Client: How does a nanobody hold on to a helical surface where exposed leucines sit among charged side chains? My target is the ATP-dependent Clp protease adapter protein ClpS from Candidatus Pelagibacterales.

The target sequence is: MNNSFRFETNFNNPILYEVIFLNDQVTTIEFIIRVLKHIFNKEHKHALKLTRKIHEEGYGVVGSYIYEIAGQKELETSLMARDENFPLRVVIKIK

The starting nanobody is: QVQLVETGGGLVQAGGSLRLSCAASGNISSINVMGWFRQAPGKQRELVAAISRGGSTAYADSVKGRFTISRDNTKGSVYLQMNSLKPEDTAVYYCAAIESGGYLSDLVYWGRGTQVTVSS

Computed backbone of the complex, before any changes:
Amino acid sequence: MNNSFRFETNFNNPILYEVIFLNDQVTTIEFIIRVLKHIFNKEHKHALKLTRKIHEEGYGVVGSYIYEIAGQKELETSLMARDENFPLRVVIKIK
Amino acid sequence: QVQLVETGGGLVQAGGSLRLSCAASGNISSINVMGWFRQAPGKQRELVAAISRGGSTAYADSVKGRFTISRDNTKGSVYLQMNSLKPEDTAVYYCAAIESGGYLSDLVYWGRGTQVTVSS
Repeated sequence: MNNSFRFETNFNNPILYEVIFLNDQVTTIEFIIRVLKHIFNKEHKHALKLTRKIHEEGYGVVGSYIYEIAGQKELETSLMARDENFPLRVVIKIK
Repeated sequence: QVQLVETGGGLVQAGGSLRLSCAASGNISSINVMGWFRQAPGKQRELVAAISRGGSTAYADSVKGRFTISRDNTKGSVYLQMNSLKPEDTAVYYCAAIESGGYLSDLVYWGRGTQVTVSS
């Protein structure tokens, strides 16, 4: 085993970022469910539960990913929302 | 598979303009978002601009008002008009395409990059 080439980072504890949807008065439940299923690969029942949580609590964590992936999903979601004239806010927070 | 080919980079004086082009080919039906990232020596790759198939855009704060992204959905091309260039814009510029719902390594396709150098 060649220990001189081991990385100093802990591969068992990657830094993860939460992708968070913020509730608003315009973005439809149908749109949220569609995004959760298509972009975040949630099954329908899970997407319904998350959508309810976002509406009831004002926000919801919809996934956790490494930085680059969280950013890509936030970008895609935000642009999809704007294409349909929804003001959905998506934020990323270190977990 | 999606292939991305960038053109239009080069050397330009500060205050000048360049137009970057990116052609996408292959199985592009699942690609909604295309855009440009850049990487300067010793820095992390950063988003410059992105555009959806529907035309919505996002820009890095550092380029707002100076750069304009556009897209020709019939040609599968995306463009970056860069005006009022500054030495800080010097970087390799990469075209990117985001595939919805894929694995980590399959979420983003990258071009080979094109060098933009802004001299003072």

Consultant: It has to cover the greasy side chains while giving polar partners to the charges it shields from water. All structures and shifts in binding here are predictions, not measurements. Numbering runs sequentially along each chain, with no antibody scheme.

At the start, binder Leu47 and Ala50 rest on target Leu75, and binder Val33 on target Glu76 and Leu79. The CDR2 loop meets target Leu79 and Asp83, while CDR3 reaches target Ile69, Gln72 and Glu76. Each round changes the best binder so far, which I call the template.

Client: What happens with p.Gly54Tyr and p.Ser56Val in CDR2?

Consultant: The pair comes out far behind in the prediction, with no reliable placement on the target. Binder Gly54 only grazes target Asp83, but binder Ser56 hydrogen-bonds to it and lies against target Leu79. Valine removes a hydroxyl and tyrosine adds bulk, so either could be responsible.

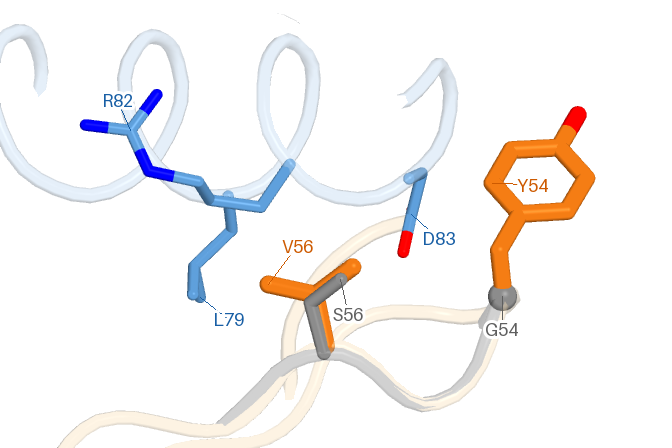
Changes p.Ser56Val and p.Gly54Tyr are laid onto the earlier pose, with old side chains gray, new ones orange, and target Leu79, Arg82 and Asp83 blue. Here and below, any dashes link polar atoms that lie close in one sampled model; only those that persist from model to model count as bonds in the text.

Client: And p.Ser100Pro in CDR3?

Consultant: It comes out about level, so the template stays. The serine's hydrogen bond to target Glu76 gives way to proline packing against target His38, and binder Ile98 settles against target Glu76. The gains may offset the loss.

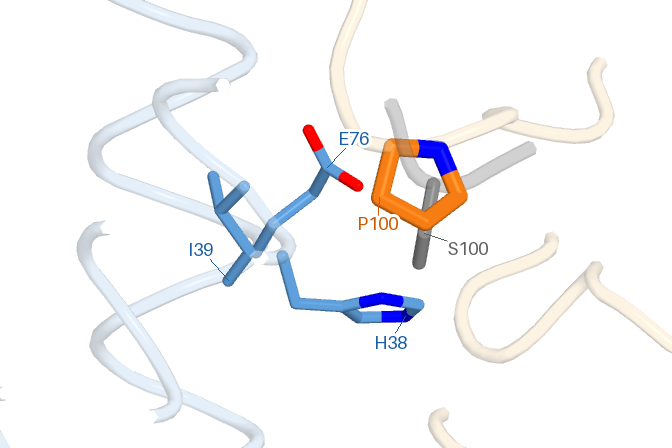
Change p.Ser100Pro is shown with target His38, Ile39 and Glu76.

Client: What about p.Asn32Leu in CDR1 with p.Ala58Gly in CDR2?

Consultant: The prediction puts them far behind, without a dependable pose. In the template, Asn32 only brushes target Glu76 and Met80, and Ala58 skims target Leu75 and Leu79. Such faint contacts do not explain the drop.

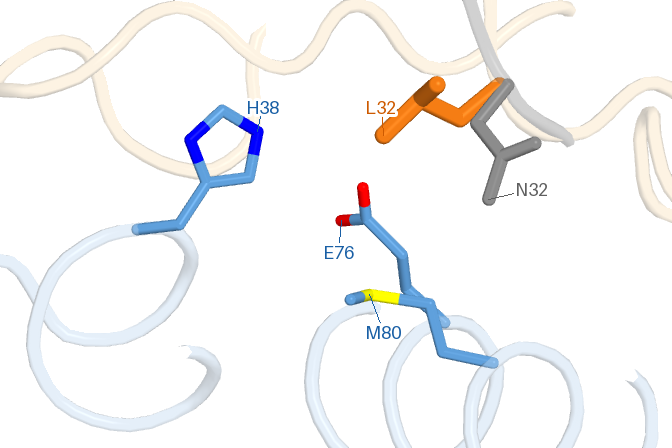
Change p.Asn32Leu is overlaid on the earlier pose beside target His38, Glu76 and Met80.

Client: How do p.Ser56Thr in CDR2 and p.Leu104Val in CDR3 fare?

Consultant: They fall far behind, and the modelled docking is uncertain. Threonine keeps a hydroxyl, but its extra methyl may disturb the bonding to target Asp83. Valine also shortens a side chain that rests on target Ile69, so the cause is unresolved.

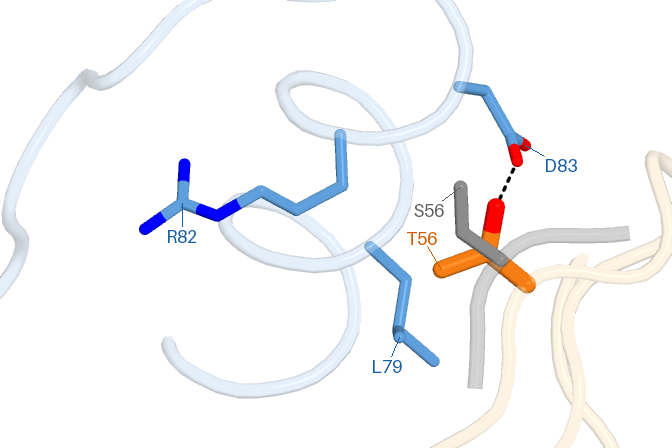
Change p.Ser56Thr appears with target Leu79, Arg82 and Asp83.

Client: What of p.Gly54Leu in CDR2 with p.Val108Ile in CDR3?

Consultant: This round is roughly even, and neither change is kept. The new leucine lies against target Asp83, while isoleucine meets target Gln72 as valine does. However, the pose moves: binder Val33 and Ser100 lose their contacts with target Glu76, and binder Ser56 loses a backbone hydrogen bond to target Asp83.

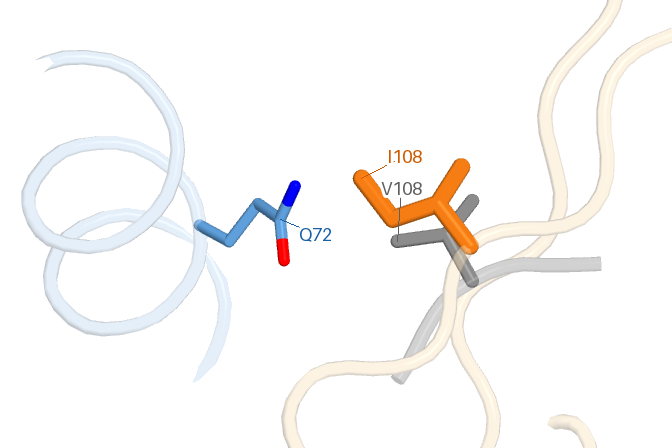
Change p.Val108Ile is drawn beside target Gln72.

Client: And p.Ser52Asn alone, in CDR2?

Consultant: It comes out far behind in the prediction, with no convincing placement. Binder Ser52 fits against target Leu79 and hydrogen-bonds to target Asp83. Asparagine can also donate hydrogen bonds, so I infer that size and geometry matter here as well as polarity.

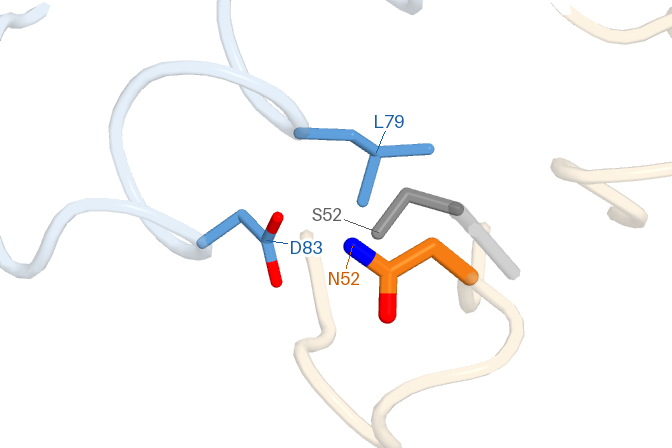
Change p.Ser52Asn is shown with target Leu79 and Asp83.

Client: What if p.Ser56Thr is paired with p.Ile98Thr in CDR3?

Consultant: That lands far behind too, without a settled pose. Binder Ile98 lightly touches target Gln72, Leu75 and Glu76, and threonine offers less nonpolar surface there. Both rounds with binder Thr56 fare badly, which casts suspicion on its fit at target Asp83, though neither isolates it.

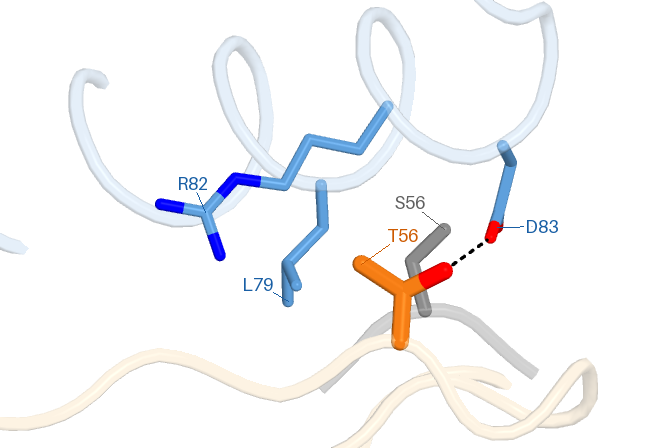
Target Leu79, Arg82 and Asp83 are drawn around p.Ser56Thr.

Client: How about p.Ile98Met and p.Leu107Gln, both in CDR3?

Consultant: They come out ahead in the prediction and enter the template. Methionine packs against target Leu75 and Glu76, which isoleucine only grazes, perhaps because its unbranched chain reaches farther. Glutamine gives up the leucine's faint contacts with target Ile69, Gln72 and Lys73, while binder Asp106 gains a salt bridge to that lysine. Either change could account for the gain.

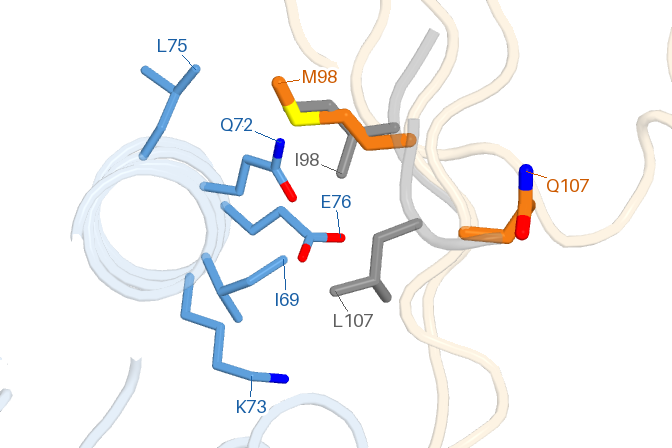
Changes p.Ile98Met and p.Leu107Gln appear with target Ile69, Gln72, Lys73, Leu75 and Glu76.

Client: On that template, what do p.Met98Ser and p.Gly101Leu do in CDR3?

Consultant: The design drops far behind and cannot be placed with confidence. Serine is probably too short to replace methionine against target Leu75 and Glu76. Leucine might also crowd the spot where binder Gly101 skims target His38.

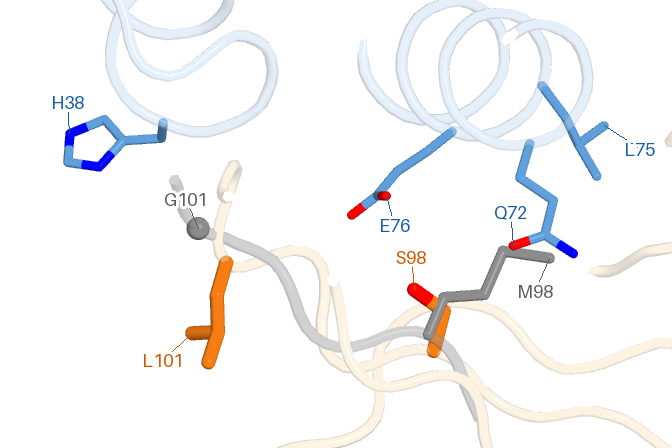
Changes p.Met98Ser and p.Gly101Leu are shown with target His38, Gln72, Leu75 and Glu76.

Client: And p.Glu99Lys with p.Gly101Asn in the same loop?

Consultant: The prediction is about level, leaving the template as it is. Binder residue 99 goes from brushing target Glu76 to a backbone hydrogen bond with target Gln72, and binder Asn101 finds no lasting partner. As the pose moves, the binder's framework Arg45 loses a salt bridge to target Glu68, and its Met98 comes off target Glu76.

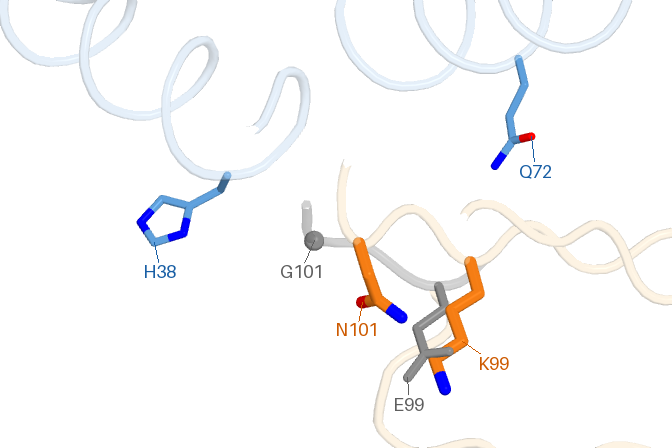
Changes p.Glu99Lys and p.Gly101Asn are drawn with target His38 and Gln72.

Client: What about p.Ser52Trp and p.Ser56Tyr in CDR2?

Consultant: Together they come out far behind, with no trustworthy pose. Both serines lie against target Leu79 and hydrogen-bond to target Asp83, a close arrangement that large aromatic rings probably cannot reproduce.

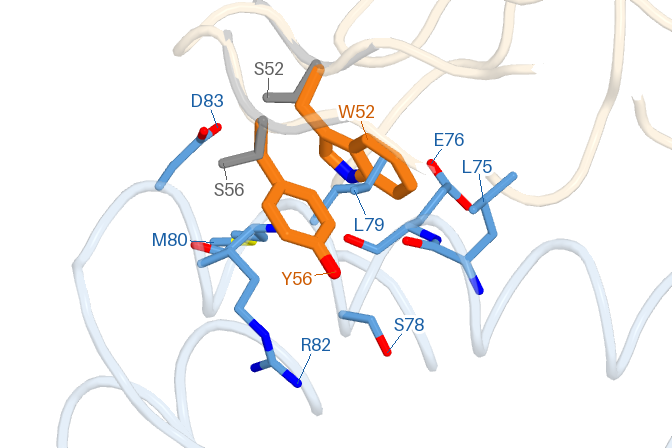
Changes p.Ser56Tyr and p.Ser52Trp are laid onto the earlier pose, with target residues including Leu75, Leu79, Arg82 and Asp83.

Client: How does p.Gly54Tyr do alongside p.Ser100Ala?

Consultant: It comes out behind in the prediction. Tyrosine packs against target Asp83, which glycine hardly reaches, while alanine grazes target Glu76 just as serine does in this template. Binder Tyr103 gains contact with target Asn41, but binder Met98 loses its packing on target Glu76, which may outweigh the additions.

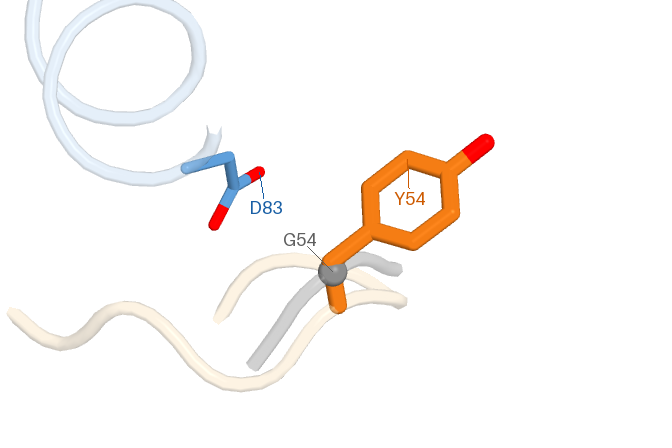
Change p.Gly54Tyr is shown beside target Asp83.

Client: And p.Gly55His in CDR2 with p.Val108Leu in CDR3?

Consultant: The prediction places this pair ahead, and both are carried forward. Histidine, like glycine, only brushes target Asp83, and leucine touches target Gln72 less than valine does. The benefit may be indirect: in a shifted pose, binder Ser100 meets target Ile39 and the backbone of binder Gln107 hydrogen-bonds to target Gln72, although binder Arg45 loses its bridge to target Glu68.

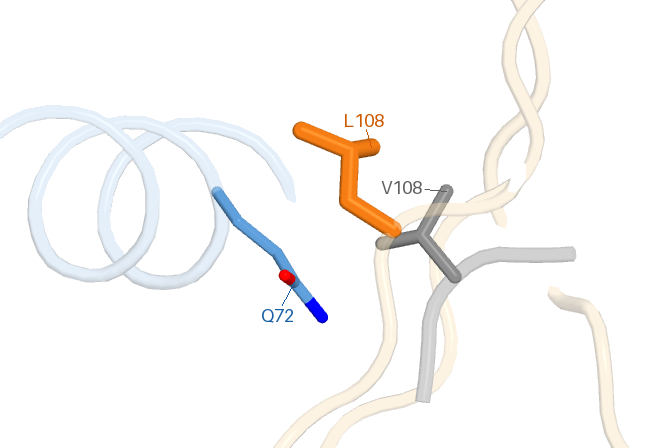
Change p.Val108Leu appears with target Gln72.

Client: What does p.Met98Arg do by itself?

Consultant: It falls far behind, leaving no reliable docking. Binder Met98 now nestles against target Gln72, Leu75 and Glu76. Despite the nearby glutamate, this spot seems to suit a nonpolar chain better than a bulky charged group that is costly to bury.

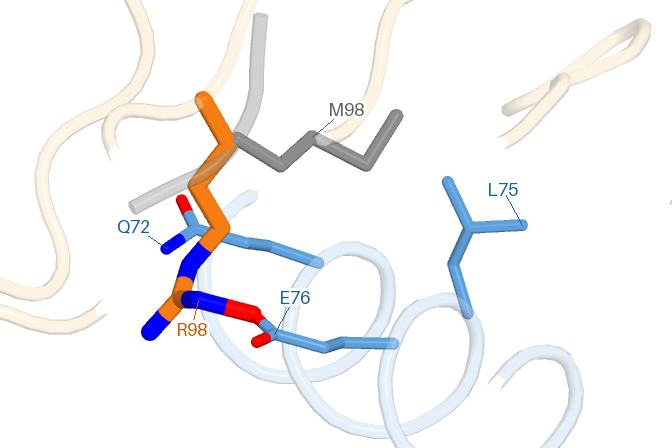
Change p.Met98Arg is drawn with target Gln72, Leu75 and Glu76.

Client: And p.Ala58Arg by itself, in CDR2?

Consultant: That comes out ahead in the prediction and joins the template. Where alanine scarcely reaches target Leu75 and Leu79, arginine lies along Leu75 and forms a salt bridge with target Glu74, with some movement of the pose. Its hydrocarbon stem and charged tip appear to match a leucine beside an acid.

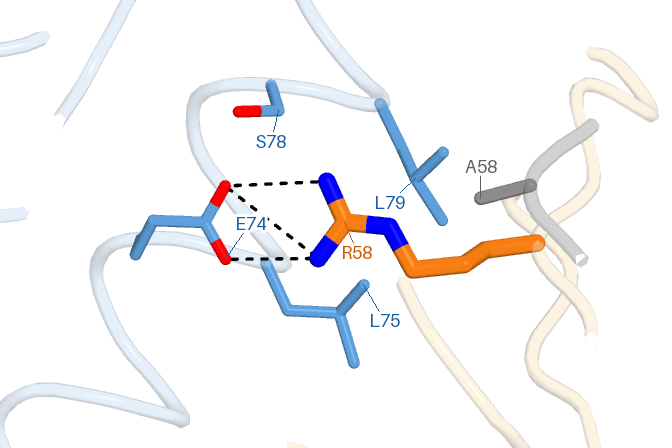
Change p.Ala58Arg is shown with target Glu74, Leu75, Ser78 and Leu79.

Client: What about p.Gln107Leu, restoring the starting CDR3 residue?

Consultant: The result is essentially a tie, so glutamine stays. The backbone hydrogen bond to target Gln72 fades to a light touch, and binder Met98 loses its packing on target Glu76. The contacts do not show why these losses cost so little.

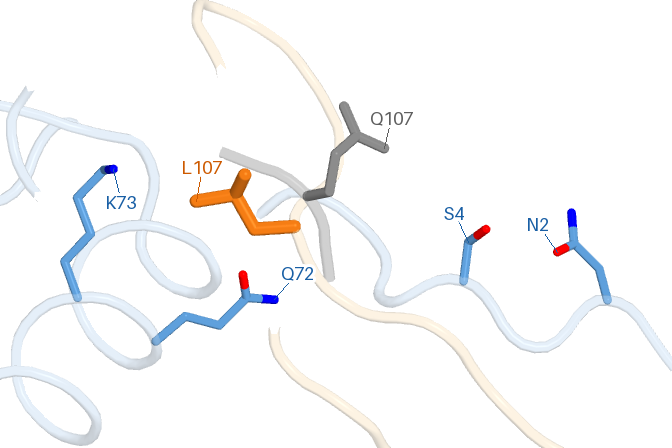
Change p.Gln107Leu appears with target Asn2, Ser4, Gln72 and Lys73.

Client: How do p.Ser52Asn in CDR2 and p.Asp106Ser in CDR3 fare?

Consultant: They end up far behind, with the placement uncertain. Serine cannot keep the aspartate's salt bridge to target Lys73. But p.Ser52Asn alone gives a similar drop on the starting design, so this round cannot tell us what that bridge is worth.

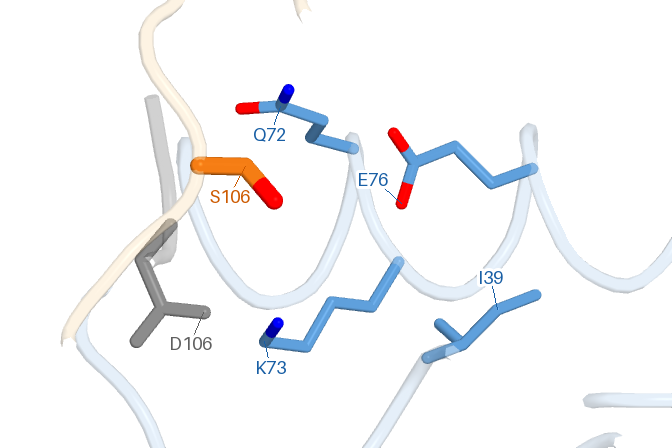
Change p.Asp106Ser is drawn with target Ile39, Gln72, Lys73 and Glu76.

Client: And p.Val33Thr in CDR1 with p.Ile51Leu in CDR2?

Consultant: In the prediction they are far behind. Binder Val33 sits against target Leu75, Glu76 and Leu79, whereas threonine only skims the latter two. Binder residue 51 loses its faint touch on target Leu79, and binder Met98 comes off target Glu76. A hydroxyl may be unwelcome between those leucines, though either change could contribute.

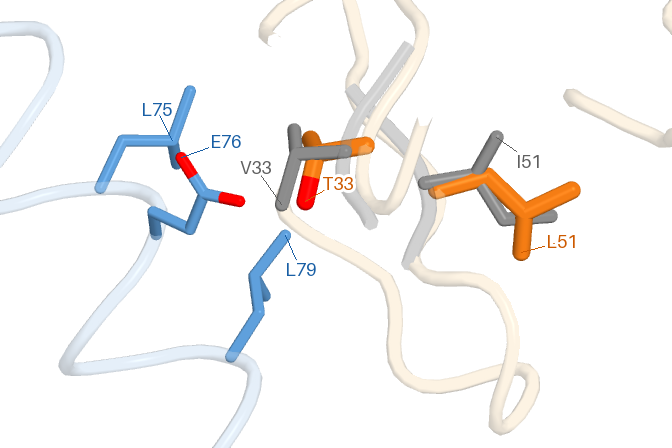
Changes p.Val33Thr and p.Ile51Leu are shown with target Leu75, Glu76 and Leu79.

Client: What happens with p.Glu99Leu and p.Leu104Gly in CDR3?

Consultant: They come out ahead in the prediction and are kept. Before and after, binder residue 99 only grazes target Gln72 and Glu76, and binder residue 104 has no stable partner. The pose shifts, however: binder Asn32 hydrogen-bonds to target Glu76, and binder Ser56 and Asp106 pack against target Arg82 and Lys73, respectively. Removing a negative charge near an acid may help, as may a more flexible loop.

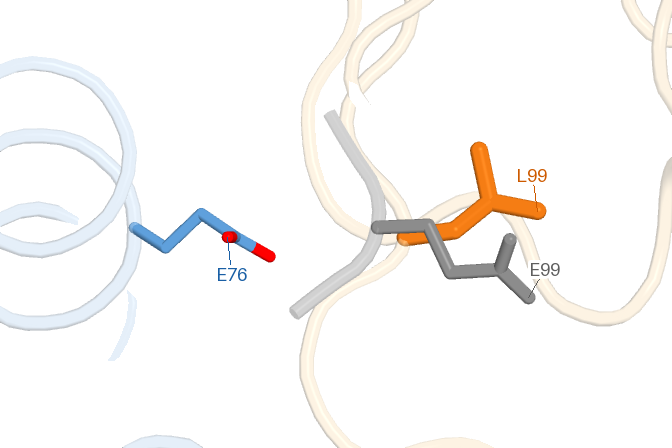
Change p.Glu99Leu appears beside target Glu76.

Client: Which design is best overall?

Consultant: The template from that round, which comes out far ahead of the start in the prediction and has a confidently modelled interface. It carries p.Gly55His, p.Ala58Arg, p.Ile98Met, p.Glu99Leu, p.Leu104Gly, p.Leu107Gln and p.Val108Leu.

Its sequence is: QVQLVETGGGLVQAGGSLRLSCAASGNISSINVMGWFRQAPGKQRELVAAISRGHSTRYADSVKGRFTISRDNTKGSVYLQMNSLKPEDTAVYYCAAMLSGGYGSDQLYWGRGTQVTVSS

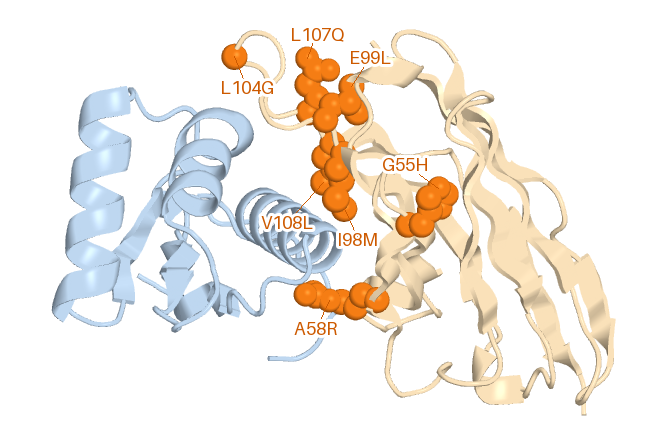
The whole final complex is shown with the target pale blue, the binder pale orange, and side chains that differ from the start as orange spheres.

Client: So what does this target want from a binder?

Consultant: The predictions favor nonpolar cover for target Leu75 and Leu79, supplied by binder Val33, Leu47, Ala50 and Met98. Next to that patch, they favor small serines at binder positions 52 and 56, hydrogen-bonded to target Asp83. The evidence is direct for position 52, while position 56 is only ever changed with a partner.

Around this core, they favor complementary polar groups. Binder Arg58, facing target Glu74, is the one gain traceable to a single change. Binder Asp106 pairs with target Lys73, and binder Asn32 and Ser100 hydrogen-bond to target Glu76, though their separate worth is uncertain.

The predictions argue against enlarging either CDR2 serine or putting arginine at binder position 98. More tentatively, since those changes come in pairs, they also argue against small polar side chains at binder positions 33 and 98, where the target's leucines appear to want nonpolar neighbors.